Side-chain substitutions in a nanobody modelled against ribosomal protein bS16

The target was small ribosomal subunit protein bS16 from Pseudomonadota: MSLKIRLSRGGKKSQPCYRIVVANSTSPRDGKFIENIGYYHPTLPDTGKRLSLDSERFLYWFKIGARPTDRVARLAHKTSELKAVVSEFFNPQKNKKSKESN

The starting binder was a 123-residue nanobody: QVQLQESGGGLVQAGDSLRLSCAASGRILSSDIMGWFRQAPGKEREFVAASGSYIPYDDSVKGRFTISRNNAKNTVYLQMNSLKPEDTAVYYCVAVVSLDSSGNPYGDWEQYWGQGTQVTVSS

Folding the sequences together gives this model.
């Protein structure tokens, strides 16, 4: 399954910003994506503007079979709406083979 | 519980149109998701289009393919226009069915797949 939820770099030199996008991983470039569902600015203060993630669109894509990258899963885990949805990606007691291939 | 049956595939020439159908048996609500993926030989299965208030399309098919849905028949369609050889693939129907009768988006769900229908576009 090539459908992914991943970060796409958009910022400059010392101030990176990322789009959170849904894309087929078979796409040749990071510039092509199906939907932009959020933003992540790691250099901003932790004042609630660092992460913007549309939880309903994330869930829609997750249900269709889109697989978040480890970085996106960690960001989604920080939101109250998606914490439970992505918890299986952070299950140290159940480190199953199907999850090791990330 | 849910079974999906695709139809409408075939061999066509570049520039032709085809309409794929996917009929669902079993209980599907209008709020459940239906959509299409495709898999070309030697490649991973990739997303094409899915139902919703905003209808997402993969960029490679945008403007050429149109998804539509008849809820009374539990059927989703993929109208494929201006077909290209790179559209050659097995096209799979998918349904995401809520297990919560209220349609709660955070409730449990199940994903179902059809067996696929072959589309071959010759130059």
């Amino acid at each position: 399954m090539s459908l992914k939820i991943r970060l796409s770099r958009g910022g400059k030199k010392s101030q990176p910003c990322y789009r959170i996008v849904v894309a087929n991983s078979t796409s040749p470039r990071d510039g092509k994506f199906i939907e932009n569902i959020g933003y992540y600015h790691p250099t901003l203060p932790d004042t609630g503007k660092r992460l913007s993630l549309d939880s309903e669109r994330f869930l829609y894509w997750f249900k269709i079979g889109a697989r978040p990258t480890d970085r996106v899963a960690r960001l989604a885990h920080k939101t109250s709406e998606l914490k439970a949805v992505v918890s299986e990606f952070f299950n140290p007691q159940k480190n199953k083979k199907s999850k090791e291939s990330n | 519980q849910v079974q999906l049956q695709e139809s409408g595939g075939g061999l066509v020439q570049a520039g032709d149109s085809l309409r794929l159908s996917c009929a669902a048996s079993g209980r599907i609500l209008s709020s459940d998701i239906m959509g299409w993926f495709r898999q070309a030989p030697g490649k991973e299965r990739e997303f094409v289009a899915a139902s919703g208030s905003y209808i997402p399309y993969d960029d490679s098919v945008k403007g050429r393919f149109t998804i539509s849905r008849n809820n009374a028949k539990n059927t989703v369609y993929l109208q494929m226009n201006s077909l290209k050889p790179e559209d050659t693939a097995v096209y799979y129907c998918v349904a995401v069915v809520s297990l919560d009768s209220s349609g709660n988006p955070y409730g449990d769900w199940e994903q179902y797949w059809g067996q696929g229908t072959q589309v071959t576009v010759s130059s």

The site centred on the target helix running from Ser55 to Ile64, flanked by the N-terminus, strand residues Asn24, Ile34 and Glu35, and Glu81 and Val85. The nanobody met it with all three CDR loops and part of its framework. Residues were numbered sequentially along each chain, without an antibody numbering scheme. All complexes were computer models, and every binding outcome was a prediction drawn from them. Each mutant of the nanobody was compared with the working design, the best obtained up to that point.

The first mutant carried isoleucine in place of Pro56, serine in place of Asp58 and aspartate in place of Pro105, and was a far poorer predicted binder. In CDR2, Pro56 had rested on target Tyr60 and Trp61 and Asp58 had hydrogen-bonded to target Asn24, while the backbone of Pro105 in CDR3 had bonded to target Lys63. The mutant could not be placed reliably, leaving the cause unresolved.

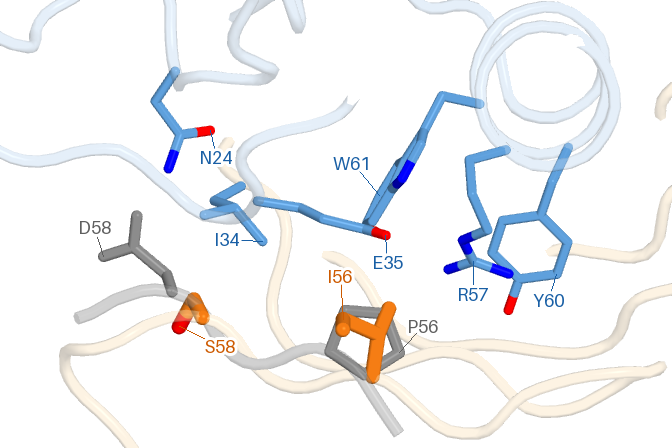
Isoleucine in place of Pro56 and serine in place of Asp58 near target Asn24, Tyr60 and Trp61, with old side chains gray, new ones orange and target residues blue. These views use one predicted model apiece and draw its polar contacts as dashes; the text follows the consensus of the predictions, so the two can differ.

Histidine in place of Tyr106, with aspartate in place of Gln111, was predicted to weaken binding greatly. Both sat in CDR3, where Tyr106 had covered target Leu59, Glu81 and Val85, and Gln111 had hydrogen-bonded to the backbone of target Ile64. No dependable complex emerged, but histidine offers less nonpolar surface, and aspartate cannot donate a side-chain hydrogen bond.

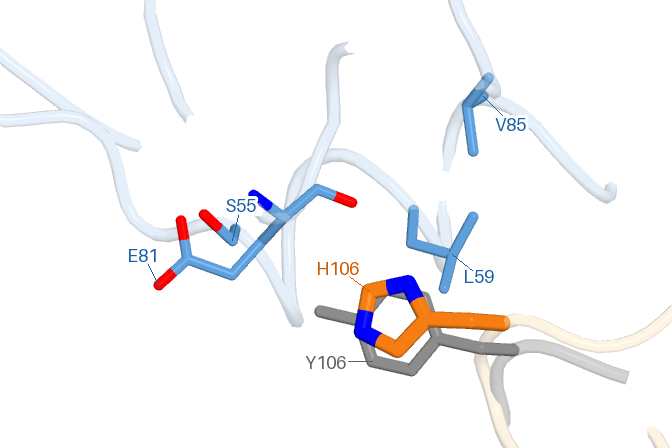
Histidine in place of Tyr106, beside target Leu59, Glu81 and Val85.

With serine in place of Leu29, alanine in place of Pro56 and glutamate in place of Gln111, predicted affinity was much lower. Leu29, in CDR1, had made no lasting contact. The binding mode was uncertain, although losing the proline ring or turning the amide at 111 into an acid offered plausible explanations.

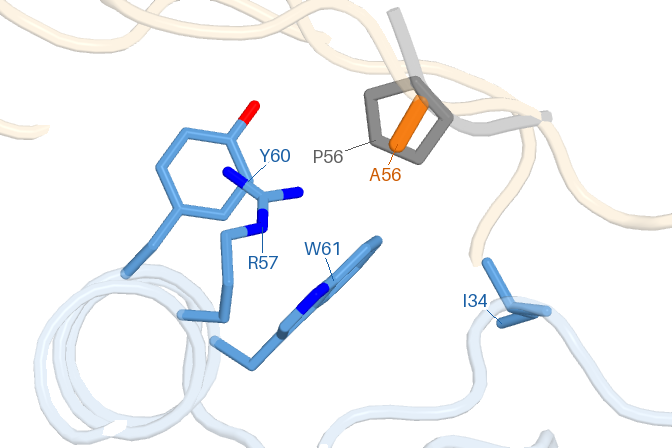
Alanine in place of Pro56, near target Tyr60 and Trp61.

Three CDR2 substitutions, methionine in place of Ser51, histidine in place of Tyr54 and glycine in place of Asp58, gave a poorer predicted binder. Met51 only grazed target Tyr60, where serine had made a hydrogen bond involving the backbone. The ring at 54 moved from target Glu35 to Arg57, and Gly58 gave up the bond to target Asn24. The lost polar contacts may have outweighed the new packing.

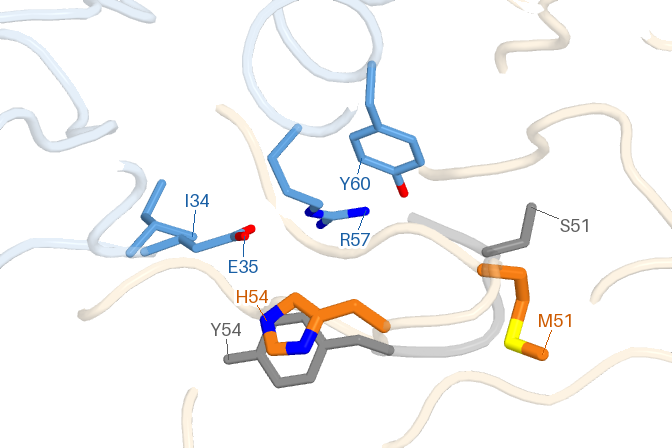
Histidine in place of Tyr54 and methionine in place of Ser51, with target Glu35, Arg57 and Tyr60.

Valine in place of Trp109 and methionine in place of Gln111 were together predicted to weaken binding. The tryptophan, in CDR3, had spanned target Phe62 and Lys63, whereas the smaller valine reached only Lys63. Methionine lay against target Ile64 without bonding to its backbone, and framework Arg45 lost its main-chain hydrogen bond with target Ser2.

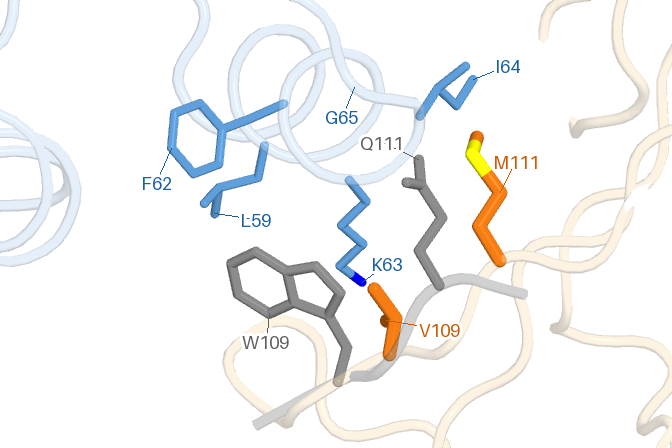
Methionine in place of Gln111 and valine in place of Trp109, along target Phe62, Lys63 and Ile64.

Tryptophan in place of Val96, combined with tyrosine in place of Gln111, made a much poorer predicted binder. Val96, at the base of CDR3, had fitted against target Lys63 and Ile64, the end of the helix that Gln111 also engaged. Two large rings may have crowded this spot, though no credible pose was available to show it.

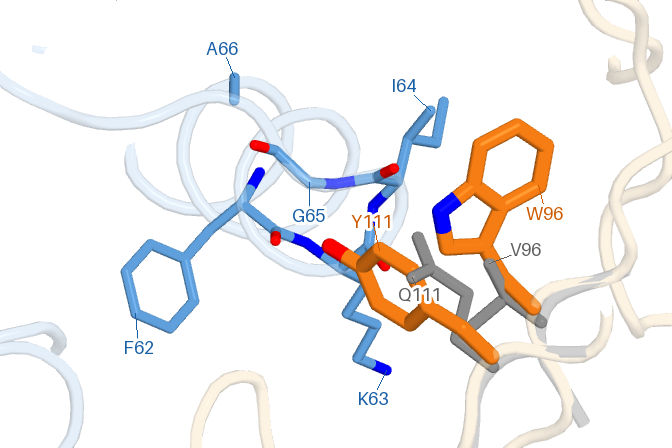
Tyrosine in place of Gln111 and tryptophan in place of Val96, overlaid on the earlier design's pose by target Lys63 and Ile64.

For tryptophan in place of Pro56 and tyrosine in place of Pro105, predicted affinity was far lower. The prolines had met target Tyr60, Trp61 and Lys63, and without them the model did not settle on an orientation. Added bulk or greater loop flexibility could have been responsible.

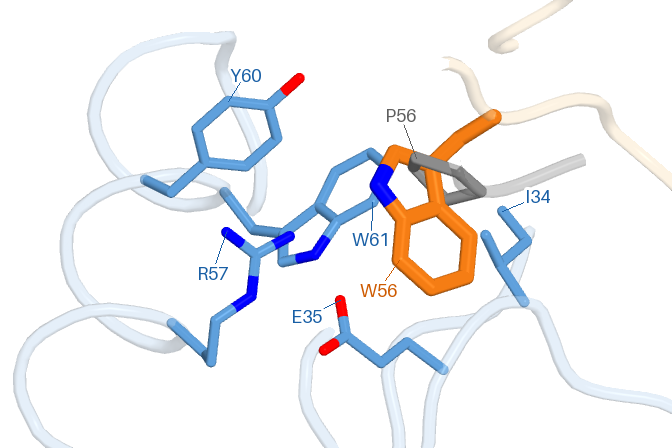
Tryptophan in place of Pro56, beside target Tyr60 and Trp61.

A mutant with glutamate in place of both Tyr54 and Pro56, and valine in place of Gln111, was a poorer predicted binder. Both glutamates formed salt bridges with target Arg57, but the one at 56 also approached the like charge of target Glu35. Val111 could not bond to the target backbone, and Ser51 lost its bond to target Tyr60. These costs apparently exceeded the gains, which included new framework hydrogen bonds.

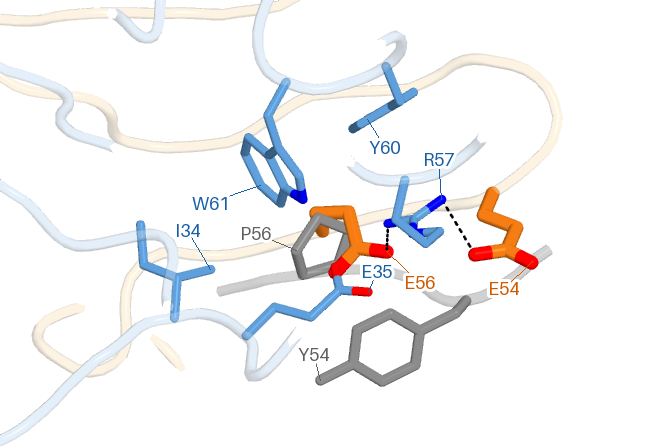
Glutamate in place of Pro56 and Tyr54, with target Glu35 and Arg57.

Threonine in place of Tyr57, with lysine in place of Gln111, left predicted affinity essentially unchanged, and neither was retained. The CDR2 tyrosine had only brushed target Ile34, and threonine made no persistent contact. Lysine kept the hydrogen bond to the backbone of target Ile64, suggesting that another flexible donor could serve there, even though the bond between Arg45 and the main chain of target Ser2 was lost.

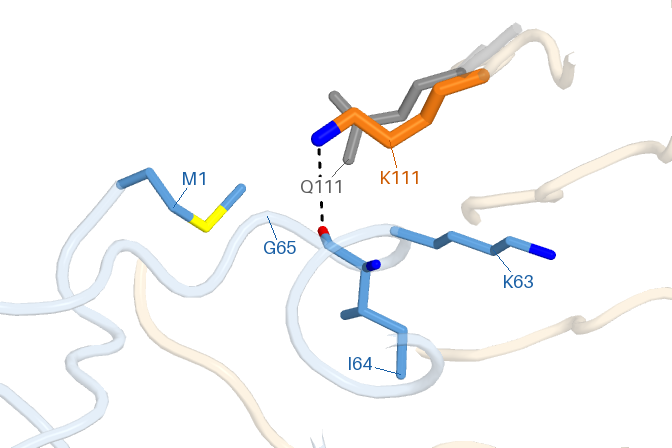
Lysine in place of Gln111, near target Lys63, Ile64 and Gly65.

Lysine in place of Tyr54, glutamine in place of Val96 and arginine in place of Tyr106 were predicted to weaken binding severely. The original residues had packed against target Glu35, Ile64 and Leu59, respectively, among other neighbours. The mutant's placement was unreliable, but polar side chains probably covered the greasy parts of this surface less well.

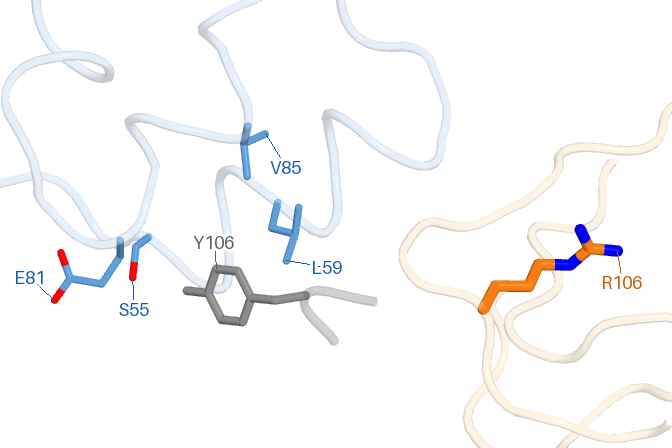
Arginine in place of Tyr106, superimposed on the earlier design's pose near target Leu59, Glu81 and Val85.

Predicted affinity was also much lower with phenylalanine in place of Trp109 and glutamate in place of Gln111. No trustworthy complex was obtained. Phenylalanine preserved a ring, if a smaller one, for target Phe62 and Lys63, so suspicion fell on the glutamate, which could not donate a hydrogen bond to the backbone of target Ile64.

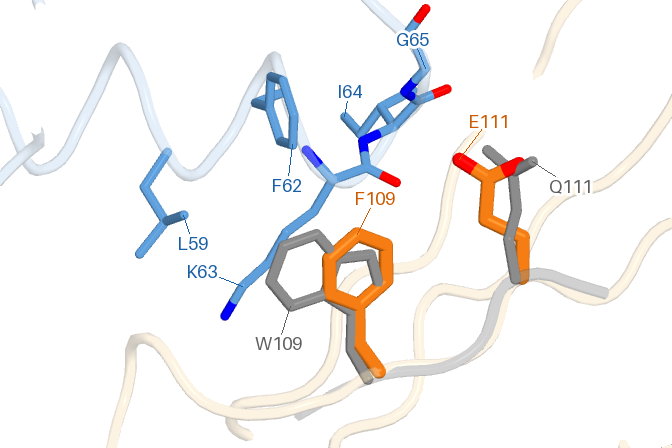
Glutamate in place of Gln111 and phenylalanine in place of Trp109, by target Phe62, Lys63 and Ile64.

Aspartate in place of Pro105 and arginine in place of Gln111 gave a better predicted binder, which became the working design. Arginine packed against target Ile64 and hydrogen-bonded to the backbone of Lys63 as well as Ile64. The end of a helix exposes carbonyl oxygens that suit a positively charged donor. Asp105 kept the backbone bond to target Lys63 but approached the acidic target Glu56, so arginine seemed the likelier source of the gain, though it was not tested alone.

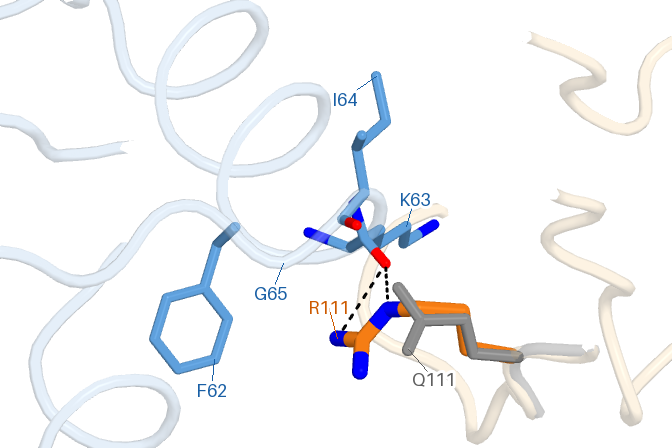
Arginine in place of Gln111, with target Phe62 through Gly65.

Proline in place of Tyr54, valine in place of Asp105 and glutamate in place of Arg111 were predicted to weaken binding. Valine removed the like-charge pairing and packed on target Leu59. However, Pro54 left target Glu35 and scarcely reached Arg57, and Glu111 only skimmed the helix end. Losing the arginine's hydrogen bonds probably contributed.

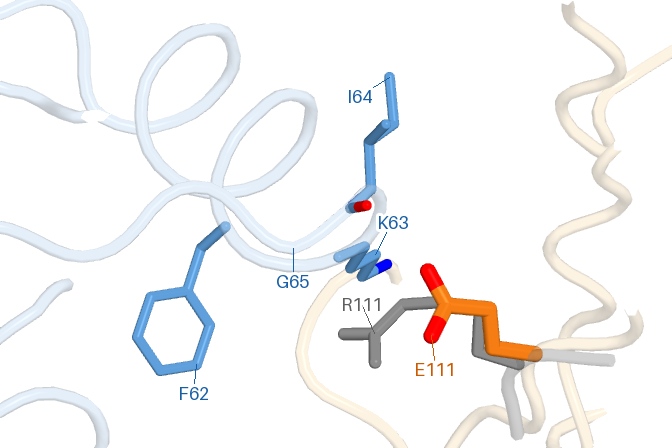
Glutamate in place of Arg111, with target Lys63, Ile64 and Gly65.

With lysine in place of Pro56 and tyrosine in place of Trp109, predicted affinity was about the same, and the working design stood. Lysine lay against target Glu35 and Trp61 without forming a salt bridge, while Tyr109 kept target Lys63 but lost Phe62. Binder Tyr54 gained contacts with target Arg57 and Tyr60, so gains and losses may have cancelled.

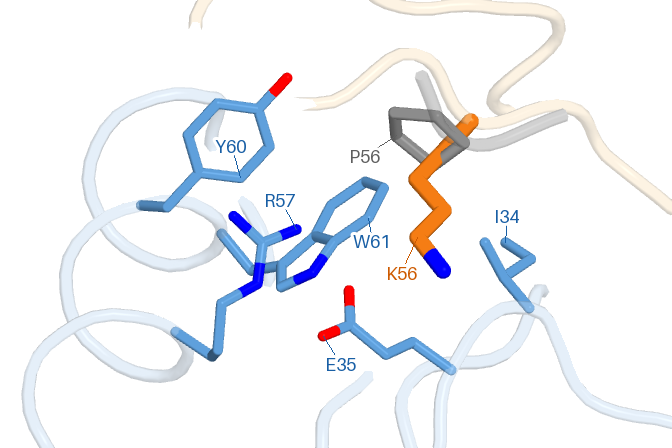
Lysine in place of Pro56, near target Glu35 and Trp61.

Leucine in place of Ala50, asparagine in place of Ser51 and glutamate in place of Tyr54 produced a far poorer predicted binder. Leucine packed more fully than alanine, against target Tyr60, Trp61 and Ile64, but positions 51 and 54 lost touch with the target. Pro56 slipped off target Tyr60, and Arg111 lost its bond to target Ile64, suggesting that the CDR2 changes had unseated the wider interface.

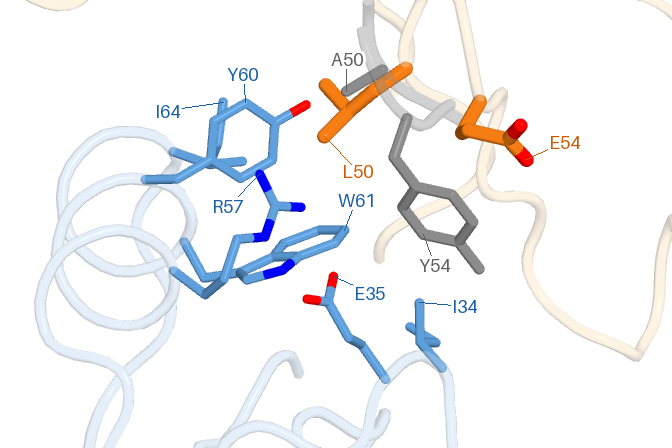
Leucine in place of Ala50 and glutamate in place of Tyr54, with target Glu35, Tyr60, Trp61 and Ile64.

Proline in place of Ser51, lysine in place of Pro56 and proline in place of Asp105 were predicted to strengthen binding, and all were carried forward. Lys56 now formed a salt bridge with target Glu35 while lying along Ile34 and Trp61, pairing its charged tip and nonpolar stem with suitable surfaces. Restoring Pro105 removed the acid near target Glu56. Pro51 gave up the bond to target Tyr60, so the contacts did not explain any benefit from it, and the individual contributions remained unknown.

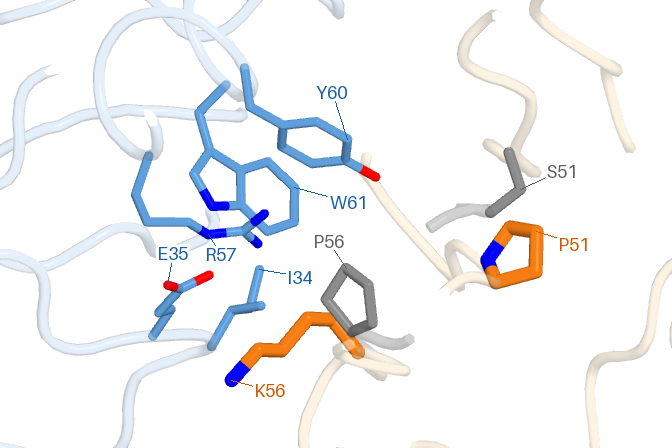
Lysine in place of Pro56 and proline in place of Ser51, with target Ile34, Glu35, Tyr60 and Trp61.

Glutamate in place of Pro105, phenylalanine in place of Tyr106 and glycine in place of Arg111 left predicted affinity much lower. Glu105 again brought an acid close to target Glu56. Phenylalanine lacked the tyrosine's hydrogen bond to target Ser55 and its contact with Val85. Glycine abandoned the backbone of target Phe62, Lys63 and Ile64, which the arginine had held.

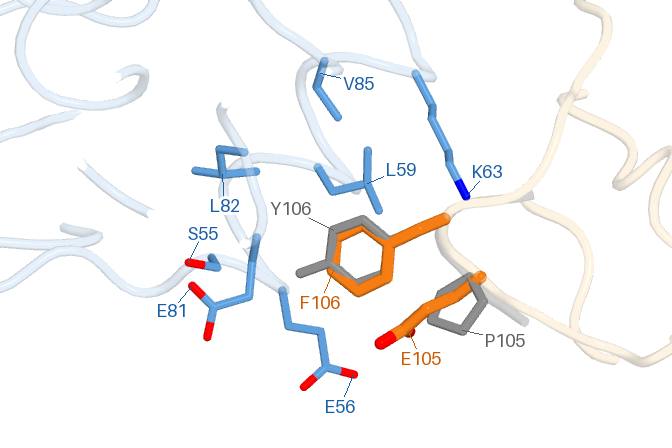
Phenylalanine in place of Tyr106 and glutamate in place of Pro105, near target Ser55, Glu56 and Val85.

The best design overall differed from the start by proline in place of Ser51, lysine in place of Pro56 and arginine in place of Gln111. It was a far better predicted binder, with a confidently modelled interface: QVQLQESGGGLVQAGDSLRLSCAASGRILSSDIMGWFRQAPGKEREFVAAPGSYIKYDDSVKGRFTISRNNAKNTVYLQMNSLKPEDTAVYYCVAVVSLDSSGNPYGDWERYWGQGTQVTVSS

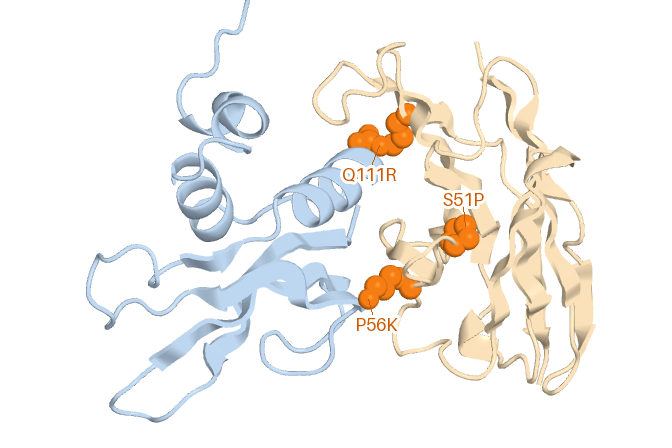
The final complex, with the target pale blue, the binder pale orange and side chains differing from the start as orange spheres.

Although no substitution was tested alone, the predictions favored a long hydrogen-bond donor at binder position 111, preferably arginine, facing the backbone of target Phe62 to Ile64. At 56 they favored lysine, between target Glu35 and Trp61, with proline also serviceable. The best model retained Tyr106 over target Leu59 and Val85, Trp109 by target Phe62, a compact Val96 by target Ile64, and Tyr54 against target Arg57. Binder Asp58 and Asp59 paired with target Asn24 and Lys32, and framework Phe37, Phe47 and Trp113 covered nonpolar surface around the target's N-terminus.

The predictions disfavored acidic or nonpolar residues at 111, an acid at 56, and replacement of Tyr54, Val96 or Tyr106. An acid at 105 could be tolerated, but proline kept the backbone bond there without placing a negative charge beside target Glu56.